Improving a VH/VL binder one trial at a time

The target is a VOC domain-containing protein from an unclassified Candidatus Omnitrophota bacterium.

Target sequence: MRFGHVAITVSDLERSELFYEHVFGFLRIDKIRDKEFTISIMKKDGIVLELFSALNSLSFPGYRKNLETDLRTCGVKHFAFSVDDIEKEYNRLKDKGVEFLTGIKSLNAKTRYFFIRDPDGIFIEIVQDNE

Starting design, VH then VL, each numbered sequentially from its first residue: VH: QVQLQQSDAELVKPGASVKISCKASGYTFTDYSIHWAKQKPEQGLEWIGYIYPGNGGTKYNEKFKGKATLTADKSSSTAYMQLNSLTSEDSAVYFCKRRTVEHWGQGTTLTVSS VL: DIQMTQSPASLSVSVGETVTITCRASENVGLYLAWYQQKQGKSPQLLVYAASTLADGVPSRFSGSGSGTQYSLKINSLQSEDFGSYYCQHSYNKPLTFGGGTRLEIK

Predicted complex (target, then binder):
Amino acid sequence: MRFGHVAITVSDLERSELFYEHVFGFLRIDKIRDKEFTISIMKKDGIVLELFSALNSLSFPGYRKNLETDLRTCGVKHFAFSVDDIEKEYNRLKDKGVEFLTGIKSLNAKTRYFFIRDPDGIFIEIVQDNE
Amino acid sequence: QVQLQQSDAELVKPGASVKISCKASGYTFTDYSIHWAKQKPEQGLEWIGYIYPGNGGTKYNEKFKGKATLTADKSSSTAYMQLNSLTSEDSAVYFCKRRTVEHWGQGTTLTVSS
Amino acid sequence: DIQMTQSPASLSVSVGETVTITCRASENVGLYLAWYQQKQGKSPQLLVYAASTLADGVPSRFSGSGSGTQYSLKINSLQSEDFGSYYCQHSYNKPLTFGGGTRLEIK
Repeated sequence: MRFGHVAITVSDLERSELFYEHVFGFLRIDKIRDKEFTISIMKKDGIVLELFSALNSLSFPGYRKNLETDLRTCGVKHFAFSVDDIEKEYNRLKDKGVEFLTGIKSLNAKTRYFFIRDPDGIFIEIVQDNE
Repeated sequence: QVQLQQSDAELVKPGASVKISCKASGYTFTDYSIHWAKQKPEQGLEWIGYIYPGNGGTKYNEKFKGKATLTADKSSSTAYMQLNSLTSEDSAVYFCKRRTVEHWGQGTTLTVSS
Repeated sequence: DIQMTQSPASLSVSVGETVTITCRASENVGLYLAWYQQKQGKSPQLLVYAASTLADGVPSRFSGSGSGTQYSLKINSLQSEDFGSYYCQHSYNKPLTFGGGTRLEIK
């Protein structure tokens, strides 16, 4: 058994495809179509991200748009990318015009992180773990 | 190889309706959105809206709600824009466009004249 | 709605000169900024997407830059085929508003 994918619903499929391709280097490798949904299958380095587009998608709820209230909400929180140099990644994302939720923070003596938002406000964590 | 072929120029009377077509070839029609834009002489471009033929989803510029209706026919790989209750302000060139890996139609000139 | 303020509205220049066209968004549009070229009687053609990425087949004398609310298109060493109209457009949210355009004319 191995980790398969993360799936997210997005309000503008082509906008989100651009974001994950341009910012993180994902490539769309397939598109699945049914009556209610179109799903873009995006892949990078063995990681699979599924982007769901629905005719009648529901808005991202307000209590999940704030990091503190989202952390107290039951369910899947966010996904993260581990990086070797968090300062370099922070600057790269800043130059790309990505929306930052936080600056670089320390979780503990070994771990630093920050959060950004995707185009729909979904939280993405960038994390550096020192060994 | 990707081509968007739009219907011929139209001359219509005020109050009428018109349906402009945009026939796609050279790609999988249901994989990409088709956007529509308006350009009046000596003026800039206005975004009208899009249709996603894969699921039939549409979004409109609020300015064009009630004026424009976007549809698509998967079997003929053709997107359509219907314009209702025409006035002289609707006289323009109208373009269709595939959004991702962009290709534009050649434009359709609409003239509304009494 | 996000307004796109493009300047200058027109510009008369000679072949070989360097031109900069600017586009200011009323709100942050991030990387969702494109530049188009339209020659008289033709459809617009994509030059730049994601603020700074050249579309396939676009000469390297074109470059896009900027982020947030301030964006520029630069044309180095202008060629005779570069005359025409230029538009920016954001694709951050609906409506996907265009700039007012810049007409680039030969001096």

Every structure and every effect on binding described here is computed by a predictive model; none has been measured in a laboratory.

1. The first trial pairs VH Asn55Asp with VL Tyr32Glu in the starting design, which serves as the first parent (the best design so far). VH Asn55, in CDR-H2, rests against Leu55 in a loop of the target. VL Tyr32, in CDR-L1, lies against the target's Arg15 and Leu18, both helical, and Pro119. The predicted affinity of the Asn55Asp/Tyr32Glu variant, set against the parent, comes out far behind. Neither new side chain settles into a reliable modeled position, so there are no new contacts to read. A plausible reason is that glutamate gives up the aromatic ring that covered Leu18 and Pro119, but the two edits came together and the blame cannot be divided. The parent stays as it was.

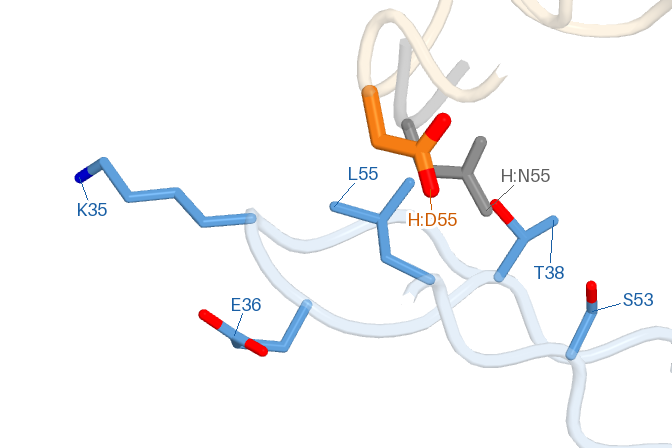
VH Asn55Asp laid onto the parent's pose, with the old side chain in gray, the new one in orange and target residues Lys35, Glu36, Thr38, Ser53 and Leu55 in blue. Throughout, dashed lines are the polar contacts of just the one model drawn; a bond that most other predictions lack is treated as absent in the text.

2. Next come two VL edits, Gly30Tyr in CDR-L1 and Tyr92Leu in CDR-L3. Gly30 has only slight contact with the target's Gly97, while Tyr92 hydrogen-bonds to the target's Arg15 through its own backbone. Modeling suggests that, upon Gly30Tyr/Tyr92Leu, the binder gains affinity for the target. Tyr30 now lies against the target's Glu99, and Leu92 keeps the bond to Arg15, as a backbone contact can when the side chain changes. Nearby, VL Leu31 picks up His22 and a backbone-to-backbone hydrogen bond with Gly97, while VL Tyr32 leaves Leu18 and VL Lys94 loses its salt bridge with Asp12. The added surface at position 30 may help, though the pair was not separated. Both edits enter the parent.

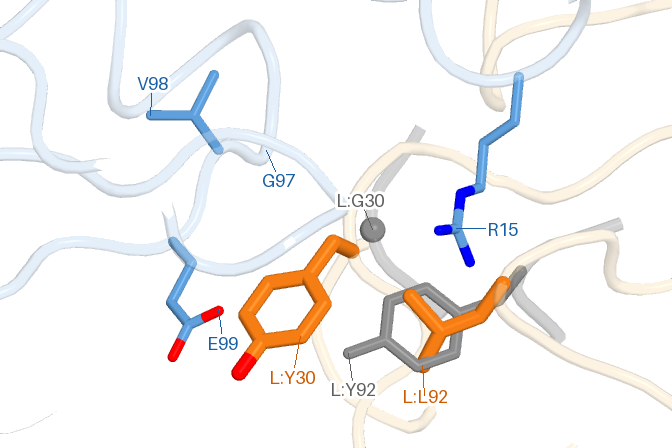
VL Gly30Tyr and Tyr92Leu, drawn with target residues Arg15, Gly97, Val98 and Glu99.

3. This trial stays in CDR-L1 with VL Tyr30Asn/Leu31Tyr. In the parent, Tyr30 rests on the target's Glu99, and Leu31 touches His22 while sharing a backbone-to-backbone hydrogen bond with Gly97. Tyr30Asn/Leu31Tyr is likely, relative to the parent, strongly detrimental to binding the target. The model places neither new side chain with confidence, so the contacts do not show what fails. One possibility is that asparagine is too small to replace the tyrosine's surface at position 30, but the tyrosine at 31 could equally be at fault. Neither edit is kept.

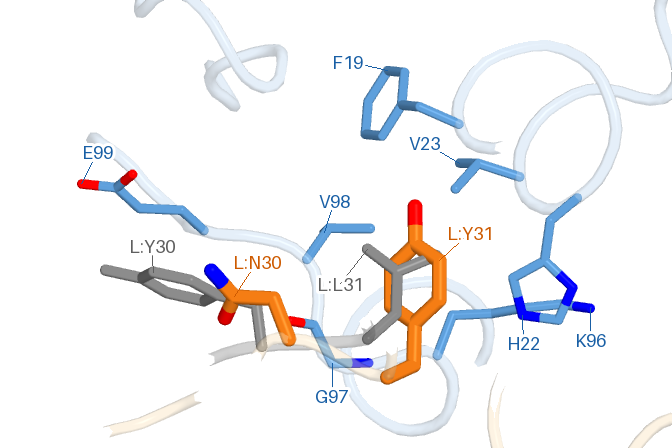
VL Leu31Tyr and Tyr30Asn, drawn with target residues Phe19, His22, Val23, Lys96, Gly97, Val98 and Glu99.

4. Here VH Thr30Glu, in CDR-H1, is joined with VL Tyr32Phe, in CDR-L1. Thr30 hydrogen-bonds to Arg33 on a strand of the target, and VL Tyr32 sits against Arg15 and Pro119. Thr30Glu/Tyr32Phe is worth a look, because it is predicted to improve binding to the target. Glu30 stays against Arg33, and Phe32 keeps Arg15 and Pro119 while adding the target's Phe19. Both changes make chemical sense: a negative charge beside an arginine, and a ring without its hydroxyl among nonpolar neighbors. Which one matters more is unknown. Both are carried forward.

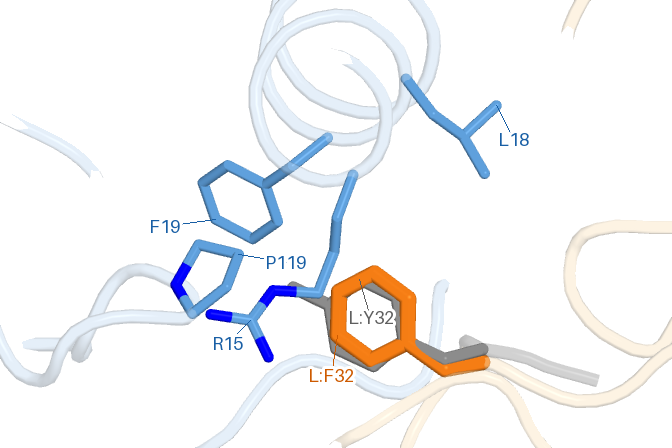
VL Tyr32Phe, drawn with target residues Arg15, Leu18, Phe19 and Pro119.

5. Two VH positions change in this trial, Gly56Tyr in CDR-H2 and Arg99Leu in CDR-H3. Gly56 makes only light contact with the target's Leu55. Arg99 forms a salt bridge with the target's Asp12 and also lies against Glu14. Scored: Gly56Tyr/Arg99Leu. Verdict: a large predicted loss. Neither replacement has a dependable modeled position. Leucine cannot offer the positive charge that arginine holds toward two acidic residues, which probably contributes, though the bulky tyrosine at 56 may share the blame. The parent is unchanged.

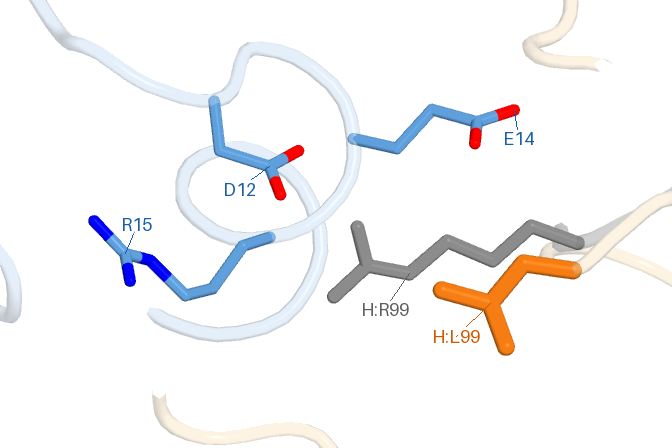
VH Arg99Leu, drawn with target residues Asp12, Glu14 and Arg15.

6. A single edit follows, VL Tyr49Leu. This framework residue borders CDR-L2, and its tyrosine lies against Leu18 on a target helix. The binder bearing Tyr49Leu is predicted to perform much like the parent. Leu49 contacts the target's His22 instead of Leu18. VL Thr53 also gains His22, while VL Leu31 lets go of it. The likeliest reading is an exchange of one modest contact for another of similar worth. The edit is not carried forward, so Tyr49 remains.

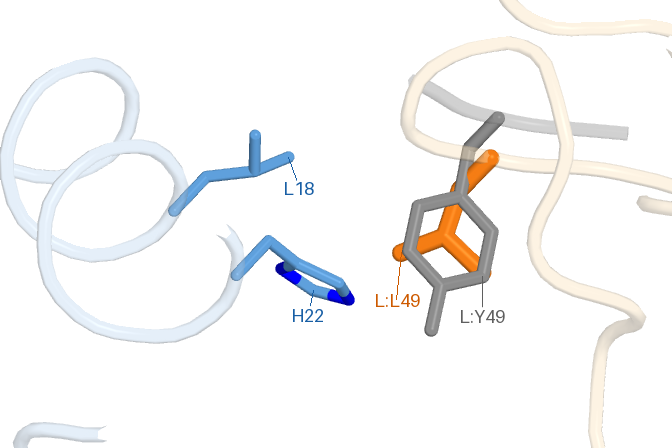
VL Tyr49Leu, drawn with target residues Leu18 and His22.

7. VL Asn93Gln, in CDR-L3, lengthens a side chain without changing its chemical type. Asn93 only grazes the target's Arg15. The predicted affinity of the Asn93Gln variant, set against the parent, comes out about even. Gln93 grazes Arg15 in the same way, and no other contact shifts. Since both residues carry the same uncharged amide group, a similar result is unsurprising. The parent keeps Asn93.

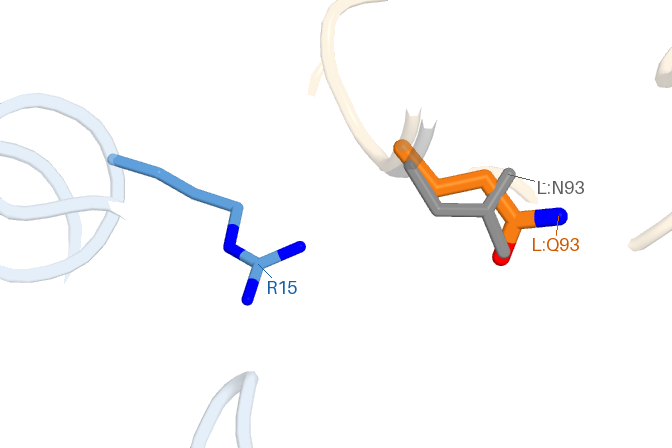
VL Asn93Gln, drawn with target residue Arg15.

8. Two neighbors in CDR-L2 change together, VL Ala51Leu and Ser52Asp. In the parent, neither has a lasting contact with the target. Modeling suggests that, upon Ala51Leu/Ser52Asp, the binder gains affinity for the target. The new contacts are light: Leu51 comes near Asp95, Lys96 and Gly97, and Asp52 comes near Asp95 and Lys96. On the other side of the interface, VH Tyr52 loses its hydrogen bond to Lys31. An aspartate's negative charge should suit the target's Lys96, but the leucine may matter as much, and such faint contacts explain the gain only in part. Both edits join the parent.

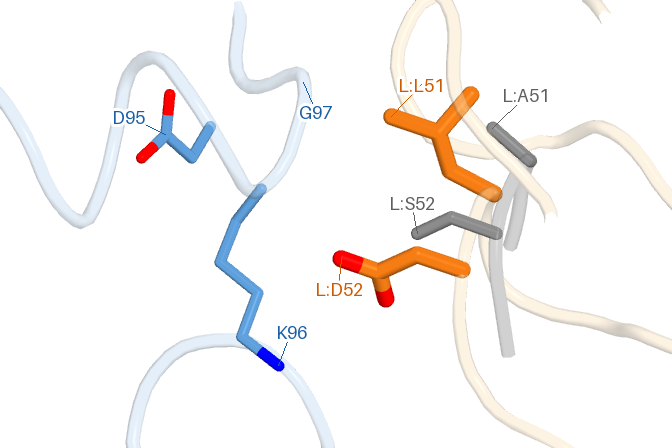
VL Ala51Leu and Ser52Asp, drawn with target residues Asp95, Lys96 and Gly97.

9. This trial places a leucine in each chain: VH Gly54Leu in CDR-H2 and VL Thr53Leu in CDR-L2. Gly54 has slight contact with the target's Arg33, and Thr53 rests on His22. Gly54Leu/Thr53Leu is likely, relative to the parent, detrimental to binding the target. Leu54 does reach Arg33 and Thr38, Leu53 keeps His22, and VH Tyr52 regains its hydrogen bond to Lys31. In CDR-H1, however, Glu30 leaves Arg33, Asp31 no longer lies against Lys31, and Tyr32 loses its hydrogen bond to Arg28. Perhaps the larger side chain at 54 disturbs that polar cluster, though the paired edit leaves this unproven. Neither leucine is kept.

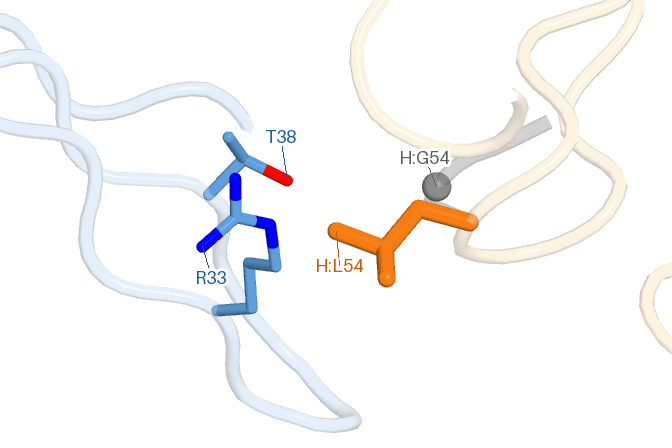
VH Gly54Leu, drawn with target residues Arg33 and Thr38.

10. VH Asn55Ala returns to CDR-H2 as a lone edit. In the current parent, Asn55 brushes the target's Thr38 and Leu55. Asn55Ala is worth a look, because it is predicted to leave binding to the target about where it was. Ala55 brushes the same two residues, while VH Tyr52 gains contact with Leu13 and a hydrogen bond to Lys31. The asparagine's polar group seems to contribute little here. The parent retains Asn55.

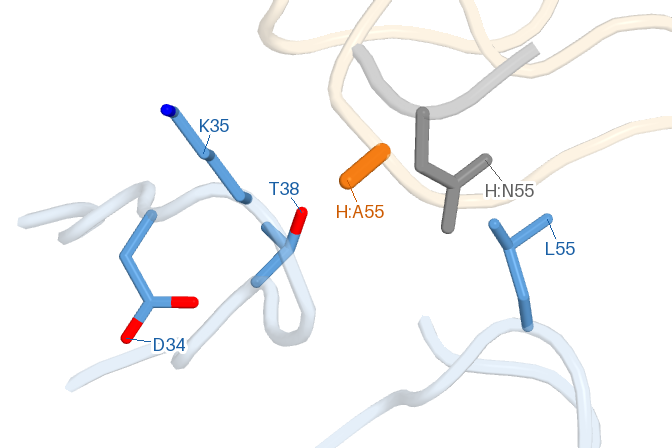
VH Asn55Ala, drawn with target residues Asp34, Lys35, Thr38 and Leu55.

11. VH Tyr32Asp, in CDR-H1, is combined with VL Tyr30Asn, in CDR-L1. VH Tyr32 hydrogen-bonds to Arg28 on a target strand, and VL Tyr30 lies against Glu99. Scored: Tyr32Asp/Tyr30Asn. Verdict: a predicted loss. Asp32 forms a salt bridge with Arg28 but also sits near the target's Glu14 and Glu17, whose like charge should repel it. Asn30 has only weak contact with Gly97 and Glu99. VH Arg99 trades its salt bridge with Asp12 for one with Glu17, VH Thr100 loses its hydrogen bond to Glu14, and VL Leu31 loses its backbone bond with Gly97. Charge repulsion is a reasonable suspect, but the edits cannot be told apart. Both are dropped.

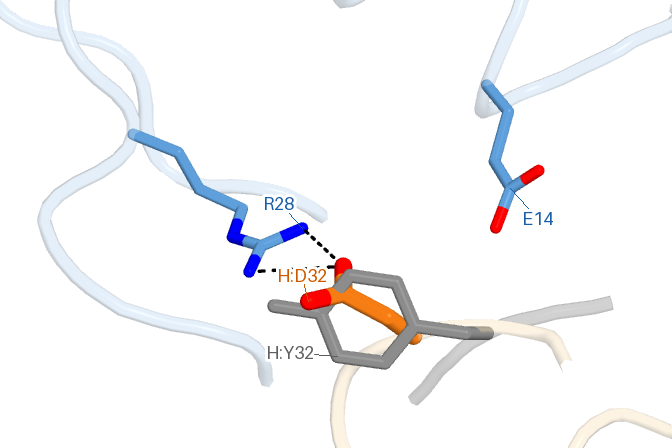
VH Tyr32Asp, drawn with target residues Glu14 and Arg28.

12. VL Ala50Leu enlarges a small CDR-L2 residue that rests on the target's His22. The binder bearing Ala50Leu is predicted to perform about like the parent. Leu50 touches Leu18 as well as His22, and its backbone hydrogen-bonds to Lys96. VL Leu31 gains Lys96 and Val98, and VH Thr100 gains Leu18, but VL Phe32 and Tyr49 both leave Leu18. The new contacts may simply offset the lost ones. Ala50 stays in the parent.

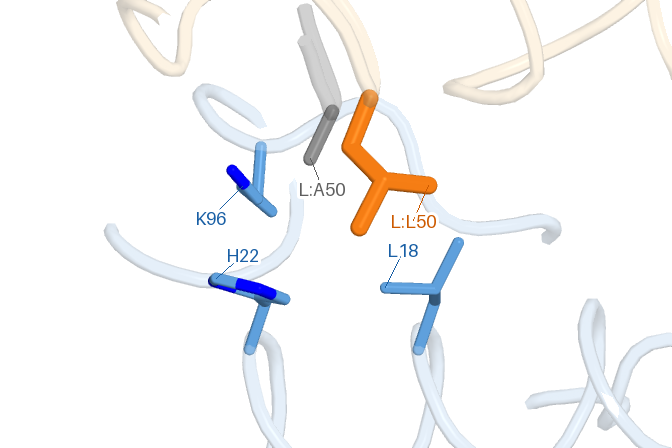
VL Ala50Leu, drawn with target residues Leu18, His22 and Lys96.

13. VL Leu31Phe puts an aromatic ring in CDR-L1. Leu31 lies against the target's Phe19 and shares a backbone-to-backbone hydrogen bond with Gly97. The predicted affinity of the Leu31Phe variant, set against the parent, comes out about even. Phe31 keeps the bond to Gly97 and spreads over Leu18, Phe19, His22, Val23 and Val98. The contacts do not explain why this wider coverage brings no predicted gain. The edit is not adopted.

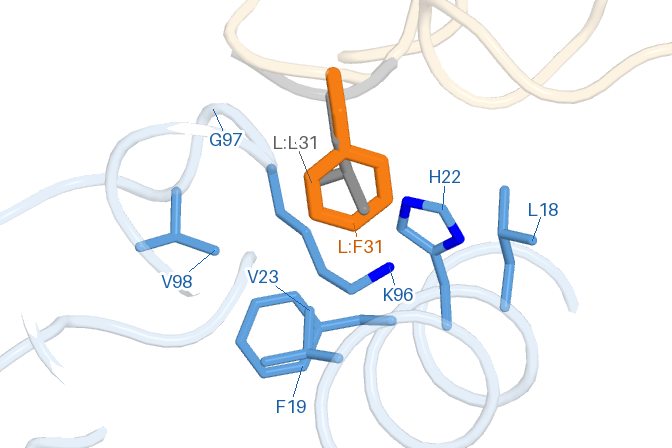
VL Leu31Phe, drawn with target residues Leu18, Phe19, His22, Val23, Lys96, Gly97 and Val98.

14. Two histidines enter CDR-H2 through VH Tyr50His/Asn55His. Tyr50 has marginal contact with the target's Asp12, and Asn55 brushes Thr38 and Leu55. Modeling suggests that, upon Tyr50His/Asn55His, the binder roughly retains its affinity for the target. His50 has no stable contact, while His55 rests on Leu55. Both original residues touch the target only lightly, so there was probably little to lose. The parent stays as it was.

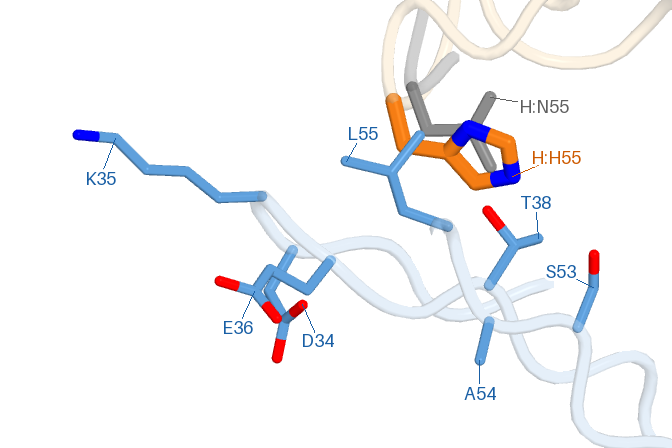
VH Asn55His, drawn with target residues Asp34, Lys35, Glu36, Thr38, Ser53, Ala54 and Leu55.

15. VL Tyr49Leu appears again, now in a parent that carries Leu51 and Asp52. Here Tyr49 contacts both Leu18 and His22 on the target. Tyr49Leu is likely, relative to the parent, beneficial for binding the target. Leu49 keeps His22 and gives up Leu18. Around it, VL Leu31 and Leu51 come to rest on Lys96, and the backbone of VL Ala50 hydrogen-bonds to the same lysine. The smaller side chain may let CDR-L2 sit better against Lys96, which would fit the edit's neutral result before Leu51 and Asp52 were present. The edit is carried forward.

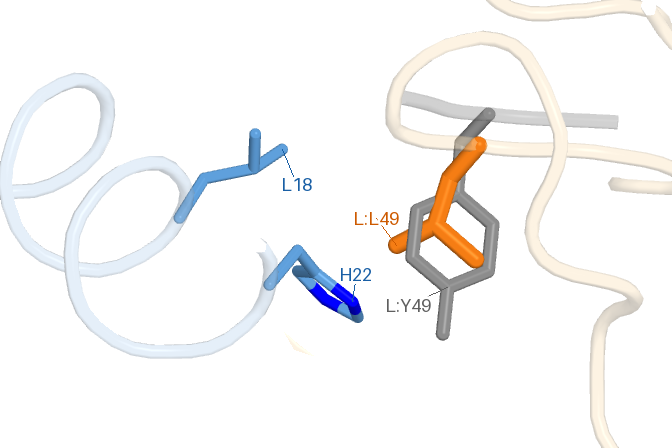
VL Tyr49Leu in the later parent, drawn with target residues Leu18 and His22.

The best design overall is the one that leaves trial 15. It carries VH Thr30Glu and VL Gly30Tyr, Tyr32Phe, Tyr49Leu, Ala51Leu, Ser52Asp and Tyr92Leu, and is predicted to bind far better than the starting design.

Final design, VH then VL: VH: QVQLQQSDAELVKPGASVKISCKASGYTFEDYSIHWAKQKPEQGLEWIGYIYPGNGGTKYNEKFKGKATLTADKSSSTAYMQLNSLTSEDSAVYFCKRRTVEHWGQGTTLTVSS VL: DIQMTQSPASLSVSVGETVTITCRASENVYLFLAWYQQKQGKSPQLLVLALDTLADGVPSRFSGSGSGTQYSLKINSLQSEDFGSYYCQHSLNKPLTFGGGTRLEIK

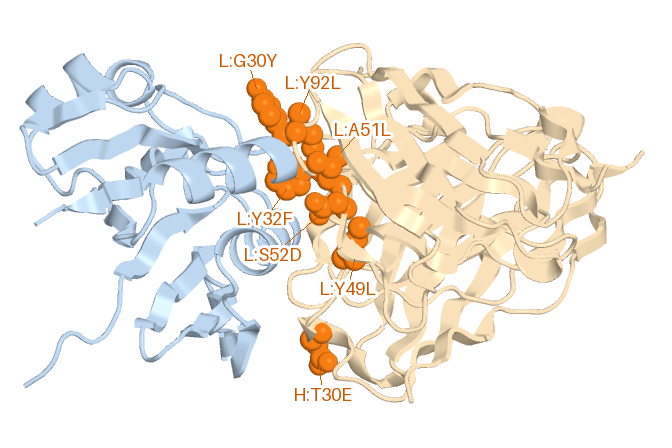
The whole final complex, with the target in pale blue, the binder in pale orange and the side chains that differ from the start as orange spheres.

What the predictions favor is a binder that matches charge on the VH side and offers mostly nonpolar surface on the VL side. In VH, acidic residues at 30 and 31 face the target's Lys31 and Arg33, Tyr32 bonds to Arg28, and Arg99 answers Asp12. Keeping that arginine looks wise, although its only replacement was paired with Gly56Tyr. An aspartate at VH 32 is best avoided near Glu14 and Glu17, and a leucine at VH 54 is doubtful; each lost as part of a pair. VH 55 is forgiving: alanine alone is neutral, as is histidine alongside Tyr50His, while aspartate remains unresolved.

In VL, position 32 favors an aromatic ring, with phenylalanine in the winning pair and glutamate in a losing one. Tyrosine suits position 30, and asparagine there belongs to two losing pairs, though it was never tried alone. Position 31 accepts leucine or phenylalanine, position 50 alanine or leucine, and position 93 asparagine or glutamine. Leu51 and Asp52 together favor the surface around Lys96, where the final model shows a salt bridge from Asp52. Leucine at 49 is predicted to help once they are in place, a reminder that an edit's value depends on the parent that receives it.